Researcher: What are we looking at?

Modeller: A 92-residue minibinder against the flagellar protein FlgN from Planctomycetia.
Target sequence: MNGNEVAALIQQRWEILDQLLSISRLQMTAIERGQMSELMRLLSEKQKPLNKLIELGNQIGVASADDSEDRYWDSNDIREQCRRQQDDCEKMNLELLAIEAECESKLSQNRDELRERLERVDSGWQAVSGYADHELHATSGGSLDLSSD
Starting design: MDEDEKETLKDIEKLLDRLFRFRLAFRKILKDLVKMDSGGSGNPEELREELRDFNEFWEETVEEFEELKKRVKERKERREERRRRRRRRRRR

Predicted complex (target, then binder):
């Protein structure tokens, strides 16, 4: 595979990773604000890019492993640009992993808080009209939003 | 808290747990992809299988979210209908 073809594959990888990073940053915000419908929408948007990212990784792997002529006719400038983009992709992968791990931690915290609330209710003590799961005042940091847009 | 509210909170908790497991699966796929890019011990066929399982799990999660929204809506409608019936009964 010539250098132009490899460069095109790496550029596509870069674009997909950039898209996934953008979605993941919005996910962090949605989780922090308890925006469940927004979170579901964002997760749906990640499906196709992730599929493409994995397929692209296979194509790049084959091209890099099987081409004993990696150093043919390409200019040094093109080779350097490809190398820089590949380094960017590696950094973007690590950043994506870090964001996803943080999202998991926050989501687990939200789940555990709700489990504690449910355990208090199940212990048989309820203030029926005074227990305000919908009447939580504007301490929105711990609330979940199920509004359907 | 009445039973409808309690059931809604249970539904939300189950969904949060499913979303947590979904994101664990997503991160595992990314980790395996990074290992393959490092020229390490990646198995491409295993990664494709993980992706298929991930996509199936997502479809189930979407279905559960849609069911949750329906149940919440129905509980709200039943509560409103009970209030209307109580107002009408005083006219018997």
């Amino acid at each position: 595979m010539n250098g132009n073809e490899v460069a095109a594959l790496i550029q596509q990888r870069w674009e997909i990773l950039d898209q996934l990073l953008s979605i993941s940053r919005l996910q962090m915000t949605a989780i922090e604000r308890g925006q469940m419908s927004e979170l579901m929408r964002l997760l749906s948007e990640k499906q196709k890019p992730l599929n493409k990212l994995i397929e692209l990784g296979n194509q790049i792997g084959v091209a890099s492993a099987d081409d004993s002529e990696d150093r043919y006719w390409d200019s040094n400038d093109i080779r350097e640009q490809c190398r820089r983009q590949q380094d960017d992709c590696e950094k973007m992968n690590l950043e994506l992993l870090a964001i996803e791990a943080e999202c998991e931690s926050k989501l687990s915290q939200n789940r555990d808080e709700l489990r504690e609330r449910l355990e208090r209710v199940d212990s048989g003590w309820q203030a029926v009209s005074g227990y305000a799961d919908h009447e939580l005042h504007a301490t929105s940091g711990g609330s979940l939003d199920l509004s359907s847009d | 808290m009445d039973e409808d509210e309690k059931e809604t909170l249970k539904d939300i908790e189950k969904l949060l747990d499913r979303l947590f497991r979904f994101r664990l699966a997503f991160r595992k796929i990314l980790k395996d992809l990074v290992k393959m890019d490092s020229g390490g011990s990646g198995n491409p066929e295993e990664l494709r299988e993980e992706l298929r399982d991930f996509n199936e799990f997502w479809e189930e999660t979407v279905e559960e979210f849609e069911e949750l929204k329906k149940r919440v809506k129905e509980r709200k409608e039943r509560r409103e209908e009970r209030r209307r019936r109580r107002r009408r009964r005083r006219r018997r």

Researcher: How does the starting design sit?

Modeller: It places two helices against the target's helices. Helix 1 does most of the work: L19 lies on the target's M36 and M40, F20 on E104, S108 and R111, F26 on K46, L50 and E100, and L30 on L96 and L97. Charged residues frame that greasy strip, with D17 pairing with the target's R111 and R115. Helix 2 adds F54, W58 and F65, the last over M36, S37 and M40. The arginine-rich tail touches nothing steadily.

Researcher: How solid is this?

Modeller: It is all computed: models generate the interfaces, and the binding effects are predictions scored from them, not measurements.

Researcher: Take L19->Y/K31->E/V62->L. Does binding rise?

Modeller: No, it is predicted to fall, by a large margin, so the working design stays. Y19 leaves the target's M36 and M40 for L39, L43 and L107. E31 still rests on L97, and L62 touches M40 as lightly as V62 did. The bulkier, more polar tyrosine probably fits the leucine's site poorly, though the three substitutions aren't separated.

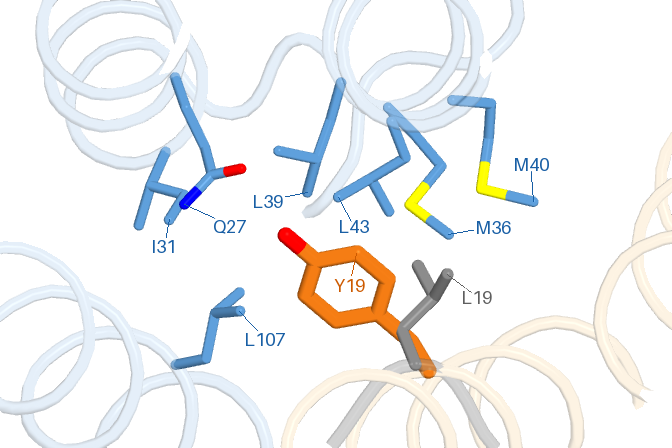
Close-up of L19->Y, old side chain gray and new one orange, with the target's Q27, I31, M36, L39, M40, L43 and L107 in blue. Here and below, any dashes link polar atoms that lie close in one sampled model; the discussion ignores those that don't recur across predictions.

Researcher: And D17->Y/L30->A/F65->H: is predicted binding lower or higher?

Modeller: Much lower, and the working design is kept. D17 gives up its salt bridges to the target's R111 and R115, L30 its cover of L96 and L97, and F65 its place on M36, S37 and M40. The model can't place this mutant reliably, so its new contacts can't be read. Losing charge pairing and greasy bulk together is a likely cause, but no single substitution can be blamed.

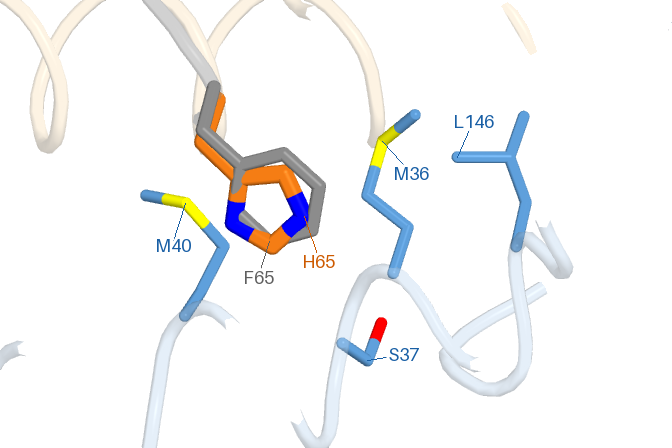
Close-up of F65->H, with the target's M36, S37, M40 and L146.

Researcher: Does L15->V/F65->A improve binding, or is it a liability?

Modeller: It's a predicted liability, plain rather than large, and isn't carried forward. V15 holds the target's M36 and also reaches M40. A65 keeps only a faint touch on M40, where F65 covers M36, S37 and M40. The lost bulk at 65 is the likelier reason, though the pair is only seen together.

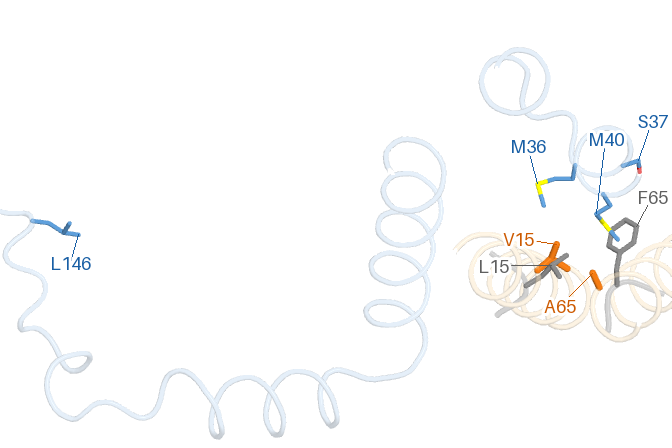
Close-up of F65->A and L15->V, with the target's M36, S37, M40 and L146.

Researcher: Would F22->Y/F26->Y/R82->W tighten or loosen the grip on the target?

Modeller: Tighten it, the predictions say, and this mutant becomes the working design. Yet Y22 still sits on the target's L43, and Y26 on K46, L50 and E100, just as the phenylalanines did. W82, out on the tail, has no steady contact, like R82 before it. The contacts don't explain the gain, and nothing shows which substitution brings it.

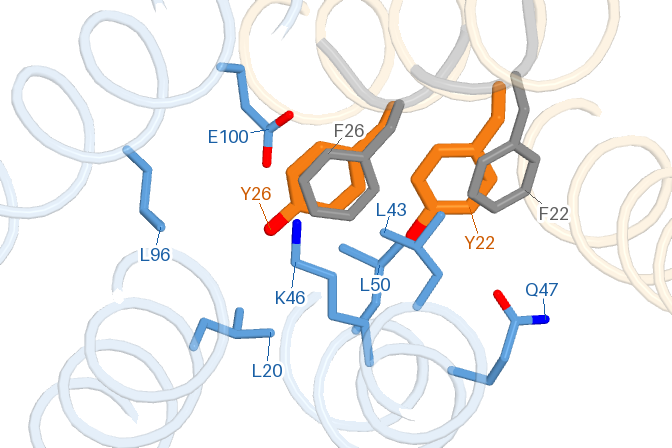
Close-up of F26->Y and F22->Y, with the target's L20, L43, K46, Q47, L50, L96 and E100.

Researcher: From there, F20->K/Y22->V/D37->Q: gain, loss or no change?

Modeller: A predicted loss, and the working design stands. F20 lies across the target's E104, L107, S108 and R111; K20 instead brings a positive charge near the positive R111. V22 loses Y22's hold on L43. Q37 swaps a salt bridge with R13 for a hydrogen bond to N93. Charge repulsion and lost aromatic surface plausibly both count, in unknown shares.

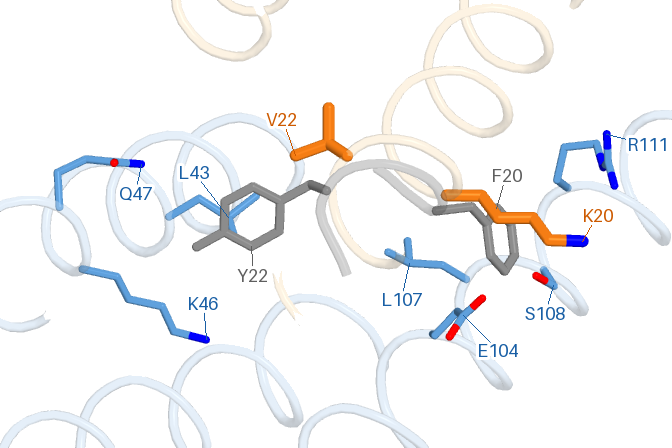
Close-up of F20->K and Y22->V, with the target's L43, K46, Q47, E104, L107, S108 and R111.

Researcher: Categorise I12->V/L33->M/L51->A: affinity-enhancing, affinity-reducing or affinity-neutral?

Modeller: Affinity-neutral, as predicted, so nothing changes in the working design. V12 keeps the target's L114 but drops L146. M33 stays on L53 and I54. A51 only grazes N51 and I54, where L51 also covers L50. All three remain greasy, which may be why the trimming is tolerated.

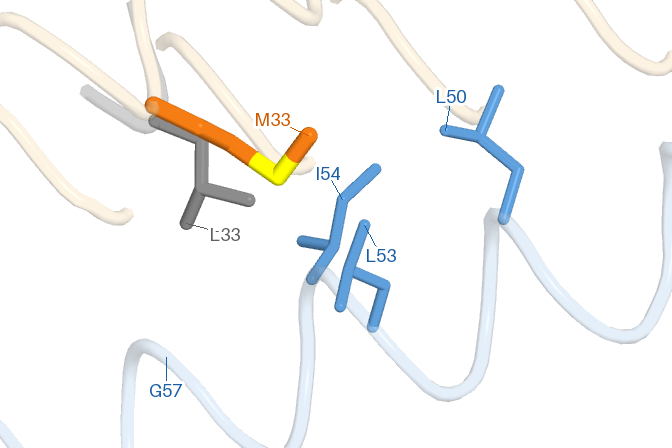
Close-up of L33->M, with the target's L50, L53, I54 and G57.

Researcher: Does binding rise after E5->L/I12->G/F65->Y?

Modeller: No, it is predicted to stay flat, and the working design remains. L5 gains a slight touch on the target's V121, while G12 keeps only a trace of I12's contact with L114 and L146. Y65 still covers M36, S37 and M40, loses L146, and hydrogen-bonds to S37's side chain and backbone. Tyrosine probably works here because it keeps the aromatic ring.

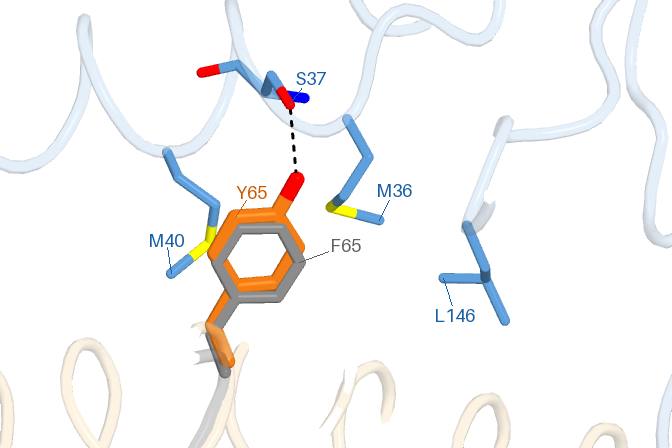
Close-up of F65->Y, with the target's M36, S37, M40 and L146.

Researcher: With K10->A/L19->D, is binding lower or higher?

Modeller: Far lower, by prediction, so the mutant is dropped. A10 has little left of K10's contact with the target's L118. L19 rests on M36, whereas D19 only brushes L39, L43 and L107. A negative charge among greasy side chains is a likely penalty, though K10->A could contribute.

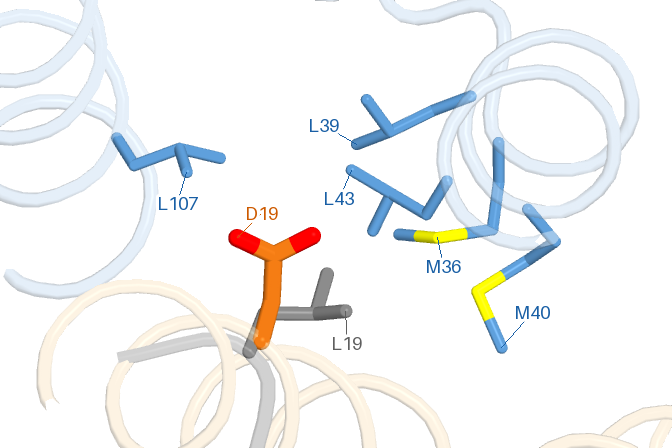
Close-up of L19->D, with the target's M36, L39, M40, L43 and L107.

Researcher: Does K6->N/L16->H improve binding, or is it a liability?

Modeller: Neither; it's predicted to be neutral, and the working design holds. N6 loses the salt bridge with the target's D122 and just skims L118 and V121. H16 gives up L144 but keeps R111 and lies on M36. Histidine is perhaps large enough to hold most of the leucine's ground.

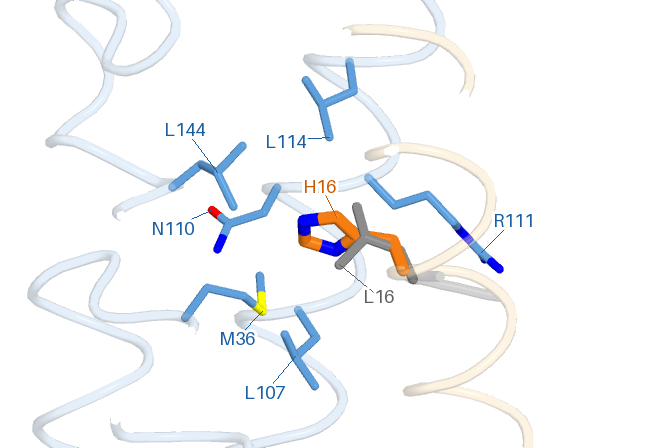
Close-up of L16->H, with the target's M36, L107, N110, R111, L114 and L144.

Researcher: Would R48->Q/F65->L tighten or loosen the grip?

Modeller: Loosen it, according to the predictions, so it isn't adopted. Q48 loses the salt bridge with the target's E55, leaving weak touches on I54 and N58. L65 holds M40 but lets go of M36, S37 and L146. The narrower, non-aromatic side chain probably covers too little, but the lost charge pair may share the blame.

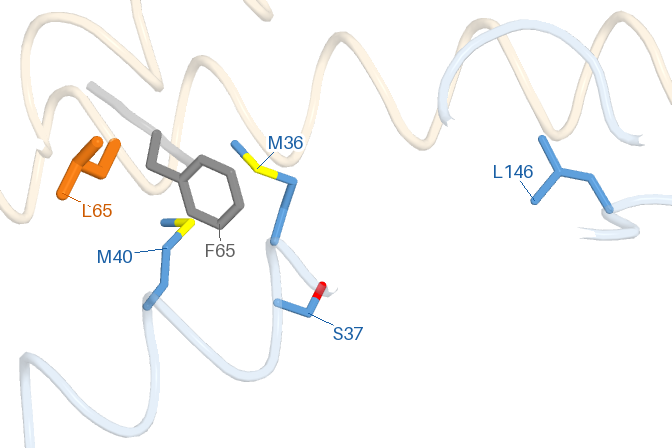
Close-up of F65->L, with the target's M36, S37, M40 and L146.

Researcher: Gain, loss or no change from K31->L/P44->A?

Modeller: No change is predicted, and the working design stays put. L31 rests on the target's L97 just as K31 does, and A44 has the same slight touch on N58 as P44. With those contacts preserved, a flat result is unsurprising.

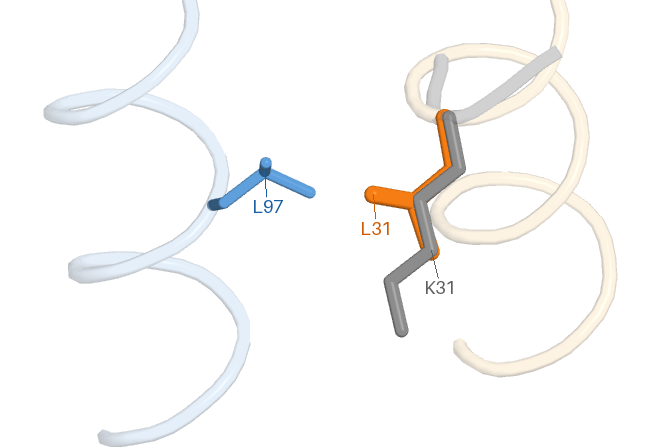
Close-up of K31->L, with the target's L97.

Researcher: Categorise I29->V/F54->V/F65->I.

Modeller: Affinity-reducing, in the model's estimate, and not carried forward. V29 has only light contact with the target's L50 and I54, and V54 loses F54's hold on L50 altogether. I65 keeps M40 but not M36, S37 or L146. All three side chains shrink, so lost greasy surface is a fair inference, without saying which matters most.

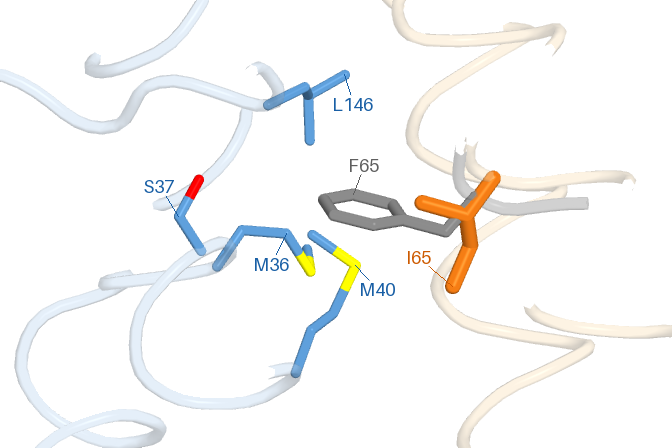
Close-up of F65->I, with the target's M36, S37, M40 and L146.

Researcher: Does L9->M/Y26->F/V62->I raise binding?

Modeller: No, the prediction is level, so the working design continues. M9 keeps the target's L114, R117 and L118; F26 keeps K46, L50 and E100; I62 touches M40 and S44 as slightly as V62. These are like-for-like swaps in size and character, which probably explains the tie.

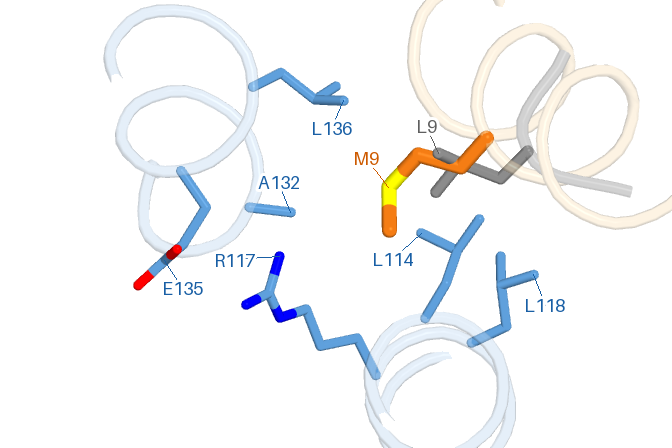
Close-up of L9->M, with the target's L114, R117, L118, A132, E135 and L136.

Researcher: Is binding lower or higher after K10->L/E13->K/L68->K?

Modeller: Neither; it's predicted to be essentially the same, and the working design is unchanged. L10 stays on the target's L118. K13 loses E13's salt bridge with R115 but lies along L114 and L118. K68 drops L146. D17's salt bridges to R111 and R115 vanish too. The new greasy contacts may offset the lost charge pairs.

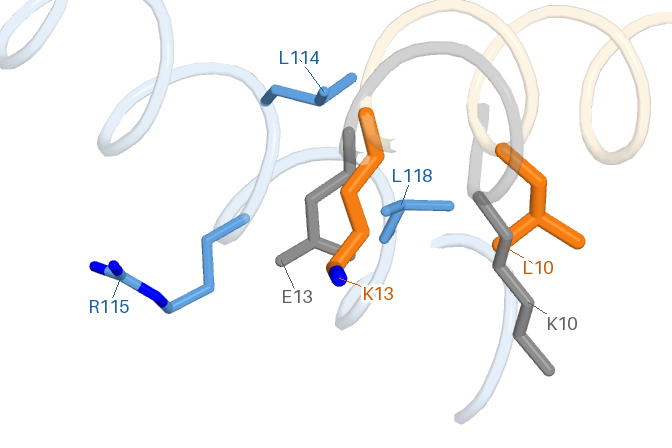
Close-up of E13->K and K10->L, with the target's L114, R115 and L118.

Researcher: Does L30->Q/L51->M/T61->A improve binding, or is it a liability?

Modeller: A severe liability, on the predictions, so it goes no further. L30 sits on the target's L96 and L97, L51 on L50, N51 and I54, and T61 lightly on M40. The mutant has no dependable modelled pose to compare. Polar glutamine in L30's greasy site is a plausible cause, but the substitutions come as a set.

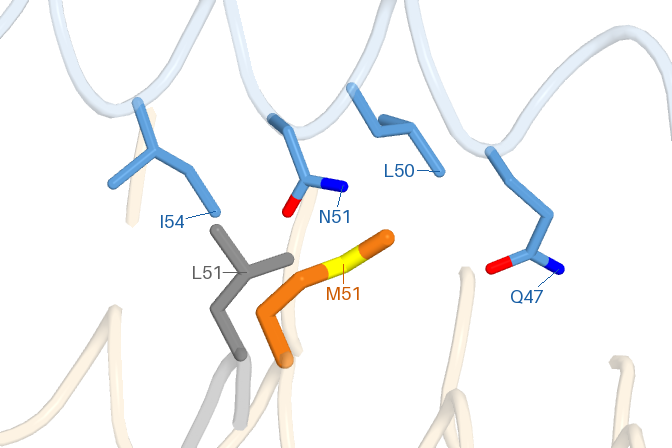
Close-up of L51->M, with the target's Q47, L50, N51 and I54.

Researcher: Would D2->K/R23->M tighten or loosen the grip?

Modeller: Tighten it, by prediction, and this mutant becomes the working design. K2 has no steady contact, and neither did D2. R23 gives up a salt bridge and a hydrogen bond to the target's E100; M23 keeps C103 and E104 and adds Q27 and L107. An uncharged, greasy side chain may suit that patch better, though D2->K isn't ruled out as a contributor.

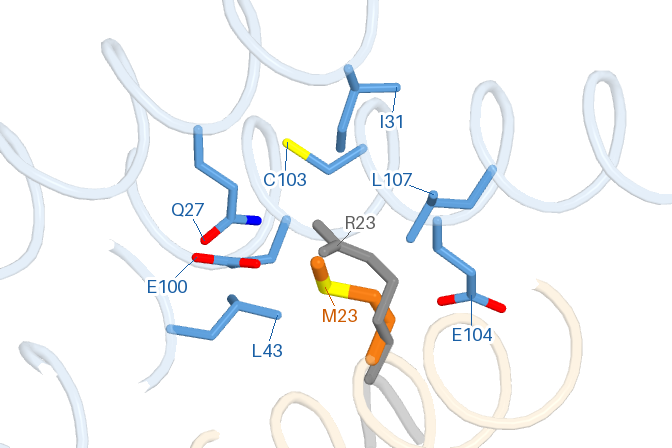
Close-up of R23->M, with the target's Q27, I31, L43, E100, C103, E104 and L107.

Researcher: So which design is best overall?

Modeller: This one, carrying F22->Y/F26->Y/R82->W and D2->K/R23->M. It is predicted to be far better than the start.
Final design: MKEDEKETLKDIEKLLDRLFRYMLAYRKILKDLVKMDSGGSGNPEELREELRDFNEFWEETVEEFEELKKRVKERKERREEWRRRRRRRRRR

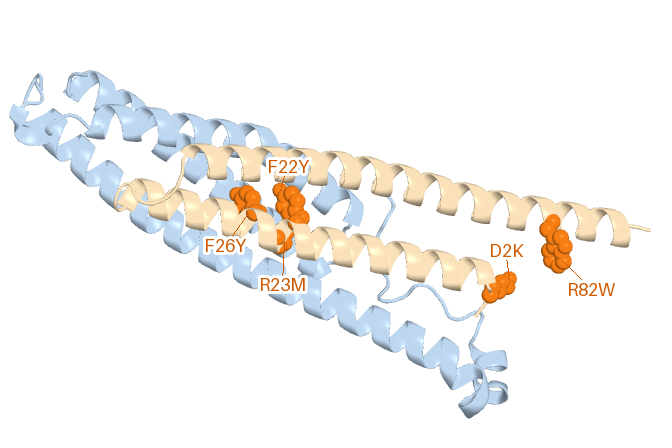
The whole final complex, target pale blue and binder pale orange, with the side chains that differ from the start as orange spheres.

Researcher: What does this target want from a binder?

Modeller: The predictions favor a greasy strip along helix 1. Keep leucine at 19, where both tyrosine and aspartate come with large losses, and leucine at 30, where alanine and glutamine do too, always alongside other changes. Keep an aromatic at 65 to cover the target's M36, S37 and M40: phenylalanine or tyrosine serves, while alanine, leucine, isoleucine and histidine all appear in losing mutants. Aromatics at 20 and 22 look worth keeping, and at 26 tyrosine and phenylalanine seem interchangeable. Methionine at 23 looks promising beside C103 and L107.

Researcher: And what should be avoided?

Modeller: Charge at 19, a positive charge at 20 near the target's R111, and small side chains at 65. The edges are more forgiving: 6, 12, 13 and 16 all accept changes at no predicted cost, so a salt bridge there isn't automatically essential. Most substitutions arrive in groups, so these are leanings, not rules.